Client: My target is a RES domain-containing protein from an Actinomycetes bacterium, possibly just one domain of it.

Target sequence: MITVEIGGTYSRVADPDWDDPLDTDFSVATGGRWNAPGTFPVLYLNETLGAARANVFMRLAEQRRLGITLDMLDPLGLPVLVDVIVSPGTAVDLTSDDGLAAVGLLISYPLDTAGERVDHARCRPVGVAAHEAQHQGIRARCAAPGAARIDIELAWFRDKGGSAELTGKPRSFRDWF

Starting minibinder, 75 residues: MKEKLEEGIEMVKEYARENGKEEDEAFQDLLELLEEAKGMSPEDVKKELEEAIDETKSVDVEHLLLRIYFSLFYN

Predicted structure:
Amino acid sequence: MITVEIGGTYSRVADPDWDDPLDTDFSVATGGRWNAPGTFPVLYLNETLGAARANVFMRLAEQRRLGITLDMLDPLGLPVLVDVIVSPGTAVDLTSDDGLAAVGLLISYPLDTAGERVDHARCRPVGVAAHEAQHQGIRARCAAPGAARIDIELAWFRDKGGSAELTGKPRSFRDWF
Amino acid sequence: MKEKLEEGIEMVKEYARENGKEEDEAFQDLLELLEEAKGMSPEDVKKELEEAIDETKSVDVEHLLLRIYFSLFYN
Repeated sequence: MITVEIGGTYSRVADPDWDDPLDTDFSVATGGRWNAPGTFPVLYLNETLGAARANVFMRLAEQRRLGITLDMLDPLGLPVLVDVIVSPGTAVDLTSDDGLAAVGLLISYPLDTAGERVDHARCRPVGVAAHEAQHQGIRARCAAPGAARIDIELAWFRDKGGSAELTGKPRSFRDWF
Repeated sequence: MKEKLEEGIEMVKEYARENGKEEDEAFQDLLELLEEAKGMSPEDVKKELEEAIDETKSVDVEHLLLRIYFSLFYN
């Protein structure tokens, strides 16, 4: 695995009524791209603002598919963006062609050869390997629809001895989206 | 409203340039809609953007429309 240094300020999309935006109980229970349900705690962070926007775009698109029109949305319930300071550490690099190849992912990641988003099931073994190698996380190209090639996320492994702390105050949706 | 529409137009042009979409029909249609919107009432702009959001087949155009929509109407 090819690695990269991480640390400093990241962002997290949160609901305004969450008590603790850094809680990982949901990501453990449901899993995500890099962790299977019930395995290890991952805090999913955004390195770029574009990654945060793409993830909210995906959430809004799902709501519309379920029949929740834009005029039904409560402006006070729209997601906030919180800043998170992460301690220095190492992550598996999945932003470069070499980093992707080193873990057996396609250099077209997040897309497969058919132009479709790579499934979580293909990514989770990589997450397990990175966690077993005692890395602090995975720094990857953002896989959310609407993300640009330059948009980057950090899947941060909460149980690897680093720290993550909220900083500043939440930004309201209109200010960051 | 005109100022925010102009900001939206510039954002769309920059995105199109960075992603090689300057000749893309969906992007050109989006820019035409935004230019026309500068002459519309706020109520008509809202309706036209909501319709475009629901009808577009381009993920990128949908995303850009949403950003513009929320910048105009959720202040």

How does this design sit on the target?

Consultant: Every structure and outcome here comes from computation, not from measurement. The binder leans mainly on its fourth helix. Its Val59, Glu62, His63 and Leu66 gather around target Phe57, with Glu62 forming a salt bridge to target Arg64. Further along, binder Phe70 nestles among the target's Leu60, Leu70, Leu73, Leu78, Phe173 and Phe177. This is our baseline, the best design so far, from which each candidate is made.

Client: What does V59L/Y74D do?

Consultant: It is predicted to bind more weakly. In the baseline, binder Val59 touches target Phe57 and Pro145, while Tyr74, in the binder's tail, rests on target Pro75 and hydrogen-bonds to the backbone of target Leu70. The candidate has no reliable pose. Aspartate may suit those nonpolar neighbours poorly, but neither edit is isolated.

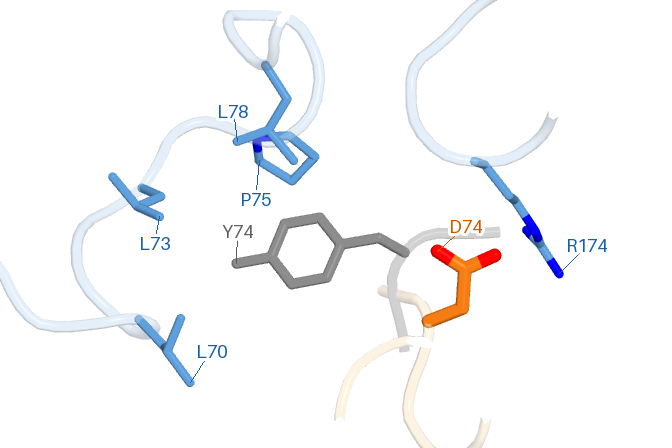
Y74D near target Leu70, Pro75 and Leu78, with the old side chain gray, the new one orange and target residues blue. Throughout, dashed lines are the polar contacts of just the one model drawn; the description keeps to bonds found in a majority of the models.

Client: And N75P?

Consultant: Predicted binding is about the same, so the baseline stays. The binder's terminal Asn75 only grazes target Arg174. Proline rests against target Pro75 instead, with no evident benefit.

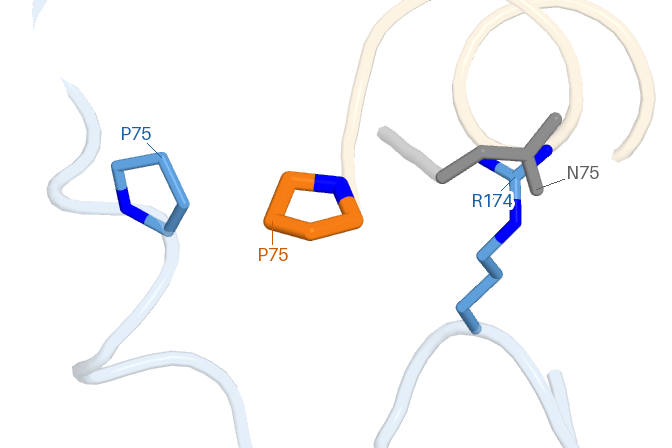
N75P beside target Pro75 and Arg174.

Client: What about N75A?

Consultant: This candidate is predicted to bind much as the baseline does. Alanine also just brushes target Arg174. Elsewhere, binder Lys4 comes near that like-charged arginine, and binder Phe70 loses touch with target Phe177.

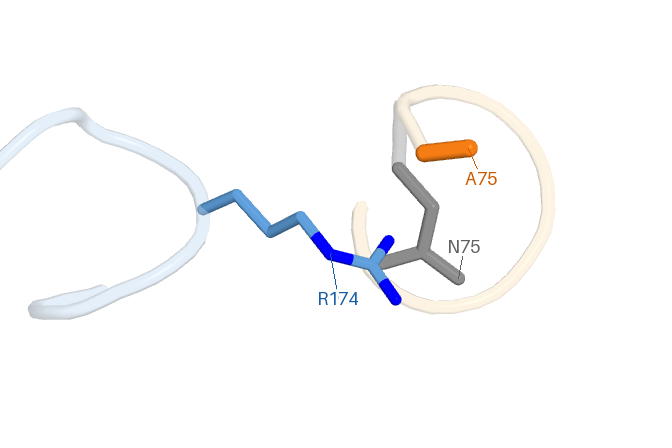
N75A beside target Arg174.

Client: And N75Q?

Consultant: Again, expected binding is essentially unchanged. The longer amide still only skims target Arg174, which suggests that this position contributes little. Asn75 stays.

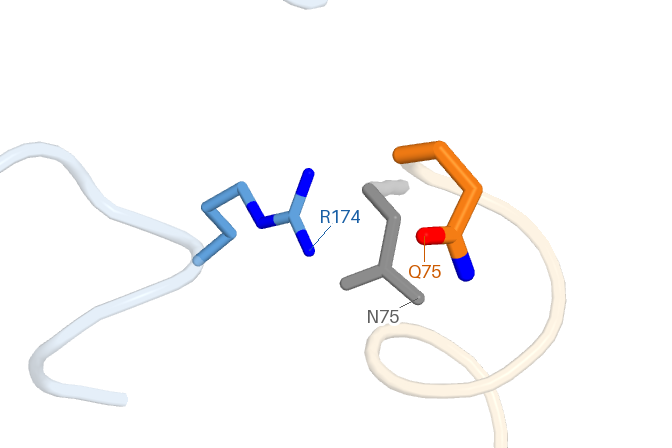
N75Q beside target Arg174.

Client: How does E62L/Y74F fare?

Consultant: It is predicted to bind more weakly, and cannot be placed with confidence. Leucine cannot form Glu62's salt bridge to target Arg64, and phenylalanine lacks tyrosine's hydrogen-bonding hydroxyl. Either loss could matter.

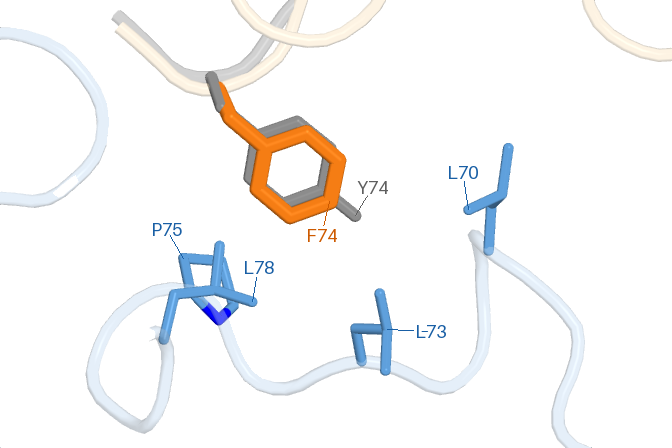
Y74F laid onto the baseline's pose, near target Leu70, Leu73, Pro75 and Leu78.

Client: What happens with R67I/F70I?

Consultant: Weaker binding is predicted, with no trustworthy pose. Binder Arg67, on the fourth helix, normally lies against target Arg53 and Phe177 and hydrogen-bonds to the latter's backbone. Isoleucine's side chain cannot make that bond, and may underfill the hydrophobic site of binder Phe70. The effects can't be separated here.

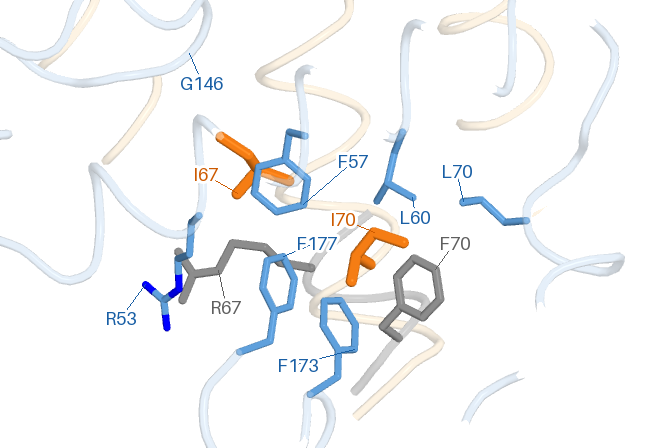
R67I and F70I among target Arg53, Phe57, Leu60, Leu70, Phe173 and Phe177.

Client: And D60N/N75L?

Consultant: The pair is predicted to bind more weakly. Binder Asp60, on the fourth helix, hardly reaches target Gly146, and binder Asn75 is similarly peripheral. With the candidate's placement uncertain, the contacts don't explain the result.

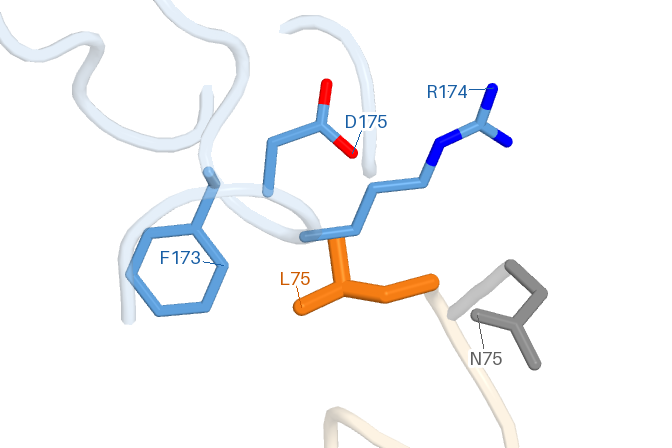
N75L laid onto the baseline's pose, near target Phe173, Arg174 and Asp175.

Client: What about E62Q/N75V?

Consultant: This too is predicted to bind more weakly, without a dependable pose. Glutamine keeps roughly glutamate's shape but drops the charge facing target Arg64. That is a plausible cause, though the terminal valine may contribute.

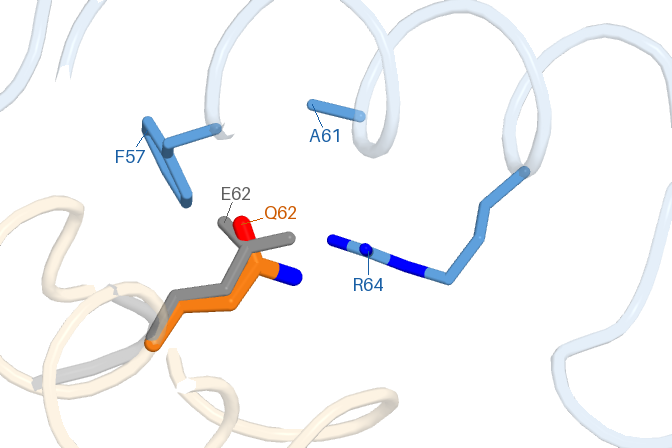
E62Q laid onto the baseline's pose, near target Phe57, Ala61 and Arg64.

Client: And E62R alone?

Consultant: Predicted binding weakens, and no clear pose emerges. A positive side chain replaces the salt-bridge partner of target Arg64, so repulsion is a reasonable inference. All the candidates that remove this acid fare worse, consistent with a preference for negative charge here.

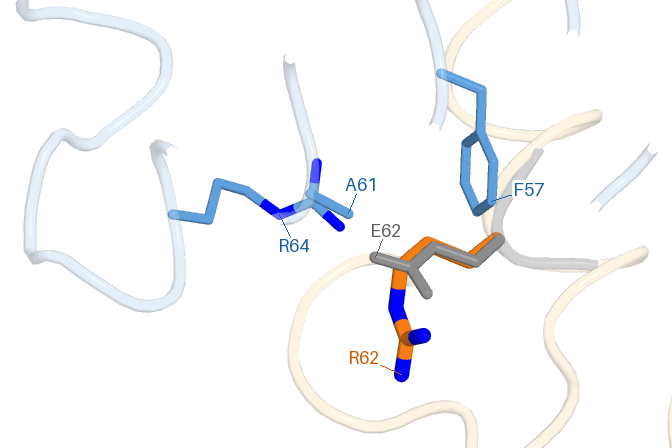
E62R laid onto the baseline's pose, near target Phe57, Ala61 and Arg64.

Client: What does R67L do?

Consultant: It is predicted to bind more weakly, so the starting design remains the baseline. Leucine removes a positive charge near target Arg53, yet the binder can no longer be placed reliably. Arginine's reach and its hydrogen bond to target Phe177 probably outweigh that repulsion.

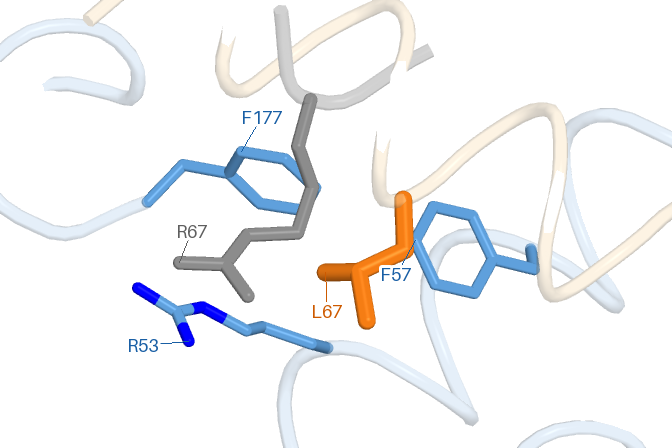
R67L near target Arg53, Phe57 and Phe177.

Client: How about Y74L?

Consultant: This candidate is predicted to bind more tightly and becomes the baseline. Leucine gives up tyrosine's hydrogen bond but keeps contact with target Pro75, adds target Leu78, Phe173 and Arg174, and makes a backbone hydrogen bond with that arginine. A branched aliphatic group seems to fit this patch better, even though binder Phe70 loses contact with target Leu70 and binder Lys4 approaches the like charge of target Arg174.

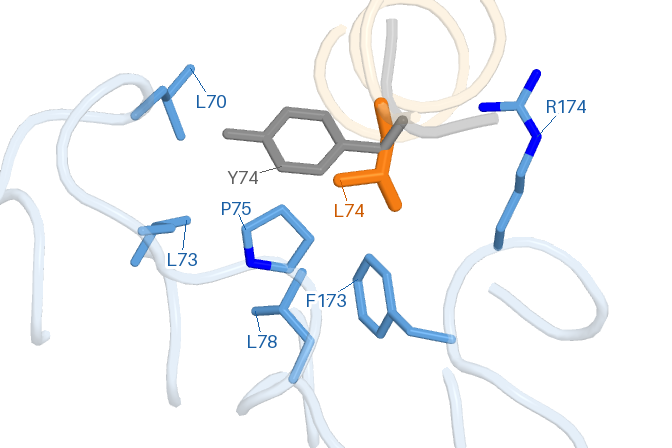
Y74L among target Leu70, Pro75, Leu78, Phe173 and Arg174.

Client: What about P42E/S71K?

Consultant: Tighter binding is predicted, and both edits join the baseline. Binder position 42, in the third helix, has no lasting target contact before or after. On the fourth helix, Lys71 loses serine's glancing contact with target Arg174. Binder Phe70 regains target Leu70, so the effect may be indirect, but the edited residues' contacts don't explain it, and neither earns the credit alone.

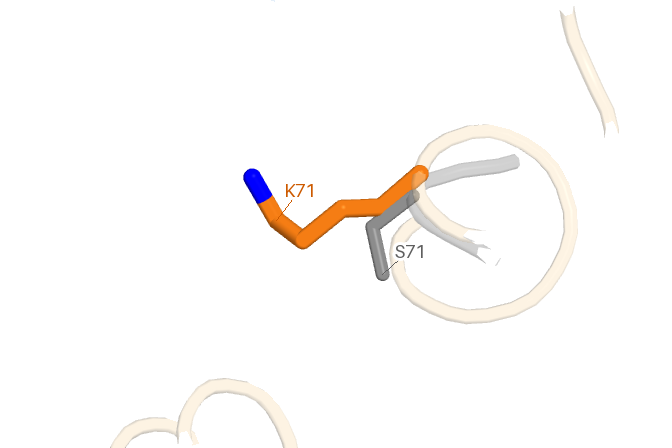
S71K, with no target residue close enough to draw.

Client: And L66F?

Consultant: It is predicted to bind far more tightly, and is carried forward. Binder Leu66, midway along the fourth helix, touches target Phe57 and Leu70. Phenylalanine keeps both and also reaches target Leu60, Ala61 and Phe177, probably filling hydrophobic space that leucine leaves open. The gain comes although target Arg64 loses its salt bridge with binder Glu62 and a backbone hydrogen bond with binder Ile53.

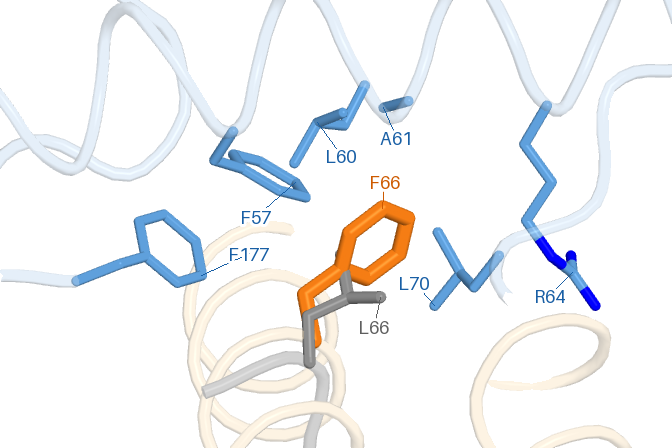
L66F among target Phe57, Leu60, Ala61, Arg64, Leu70 and Phe177.

Client: How does H63L/L74W fare?

Consultant: The candidate is predicted to bind more weakly and is set aside. Binder His63 touches target Arg53, Ala54, Phe57 and Gly146, hydrogen-bonding to the glycine's backbone. Leucine loses that bond and the Arg53 contact. In the tail, tryptophan trades target Phe173 and Arg174 for target Leu73 and Asp74, perhaps because it is too bulky for leucine's niche. Either edit could be responsible.

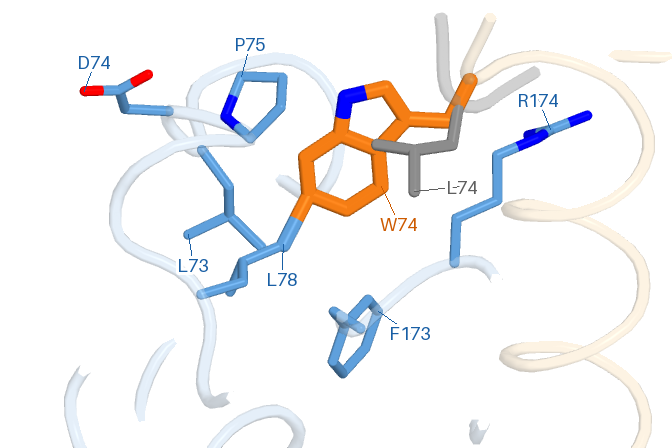
L74W near target Leu73, Asp74, Pro75, Leu78, Phe173 and Arg174.

Client: And H63F?

Consultant: Predicted binding holds about level, so His63 stays. Phenylalanine covers the same target residues without the bond to Gly146, suggesting that ring packing can suffice here. Meanwhile binder Asn75 gains a backbone hydrogen bond with target Arg174, and binder Lys46 loses its salt bridge to target Asp71.

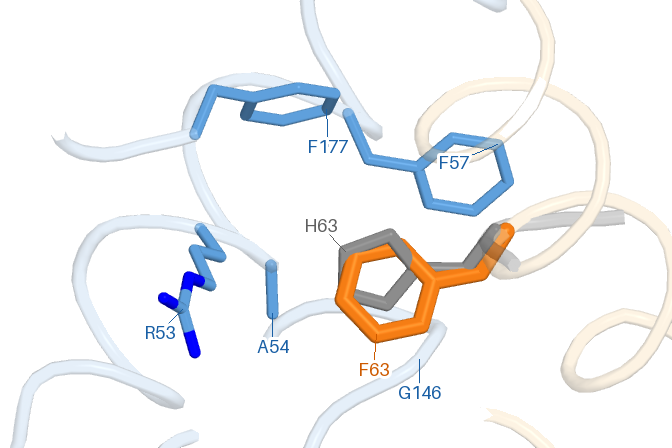
H63F near target Arg53, Ala54, Phe57 and Gly146.

Client: What does S58N do?

Consultant: It is predicted to bind more weakly, so serine stays. Neither residue holds a contact with the target from this loop before the binder's fourth helix, which leaves the result unexplained.

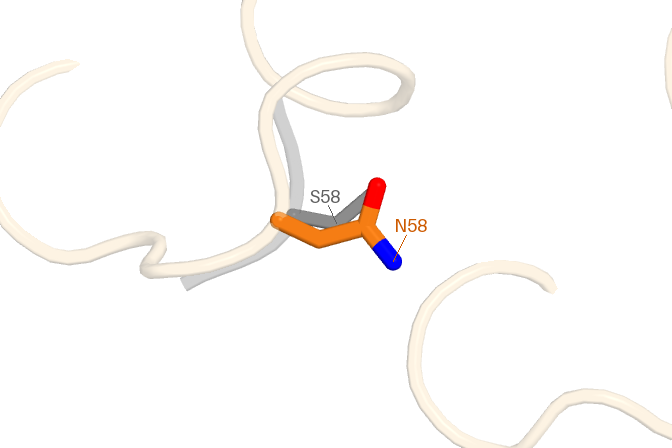
S58N, with no target residue close enough to draw.

Client: And E55N?

Consultant: No real change in binding is predicted, and the edit is not kept. This third-helix position makes no sustained target contact either way. Binder Asn75 gains a backbone hydrogen bond with target Arg174, without apparent benefit.

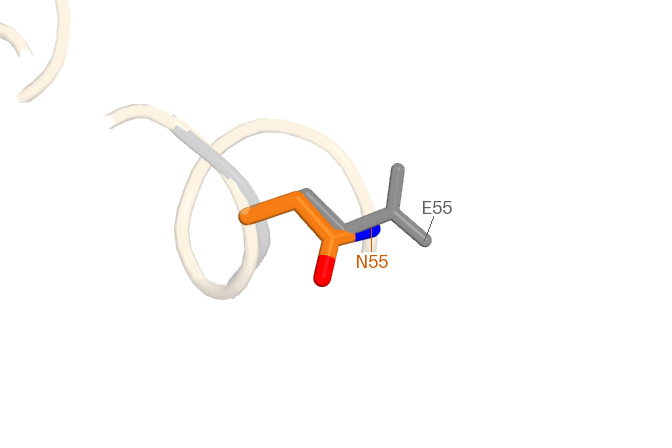
E55N, with no target residue close enough to draw.

Client: Which design comes out best overall?

Consultant: The one carrying P42E/L66F/S71K/Y74L. It is predicted to bind far more tightly than the start, and its interface is modelled with confidence.

Its sequence: MKEKLEEGIEMVKEYARENGKEEDEAFQDLLELLEEAKGMSEEDVKKELEEAIDETKSVDVEHLLFRIYFKLFLN

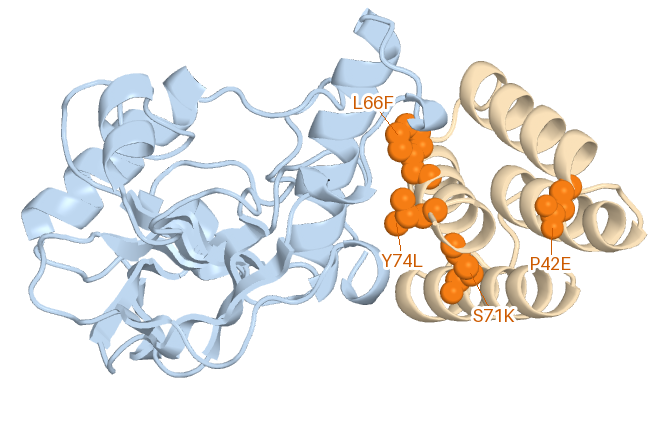
The whole final complex, with the target pale blue, the binder pale orange and side chains that differ from the start as orange spheres.

Client: So what does this target want from a binder?

Consultant: The predictions favor a helix that presents large hydrophobic side chains to the target's Phe57, Leu60, Leu70, Phe173 and Phe177. Binder Phe66 and Phe70 form the centre, flanked by Val59, Tyr69 and a ring at 63, either histidine or phenylalanine. Leucine at binder position 74 extends the packing to target Pro75, Leu78 and Phe173.

At the rim, they favor keeping binder Arg67 for its reach to the backbone of target Phe177, and acidic residues near target Arg64. In the final design, binder Asp54 rather than Glu62 makes that salt bridge, while binder Lys46 pairs with target Asp71.

They argue against arginine at binder position 62, leucine at 67 and asparagine at 58. Aspartate, phenylalanine or tryptophan at 74 and isoleucine at 70 are also suspect, though they appear only alongside other edits. Changing the binder's terminal residue alone offers little.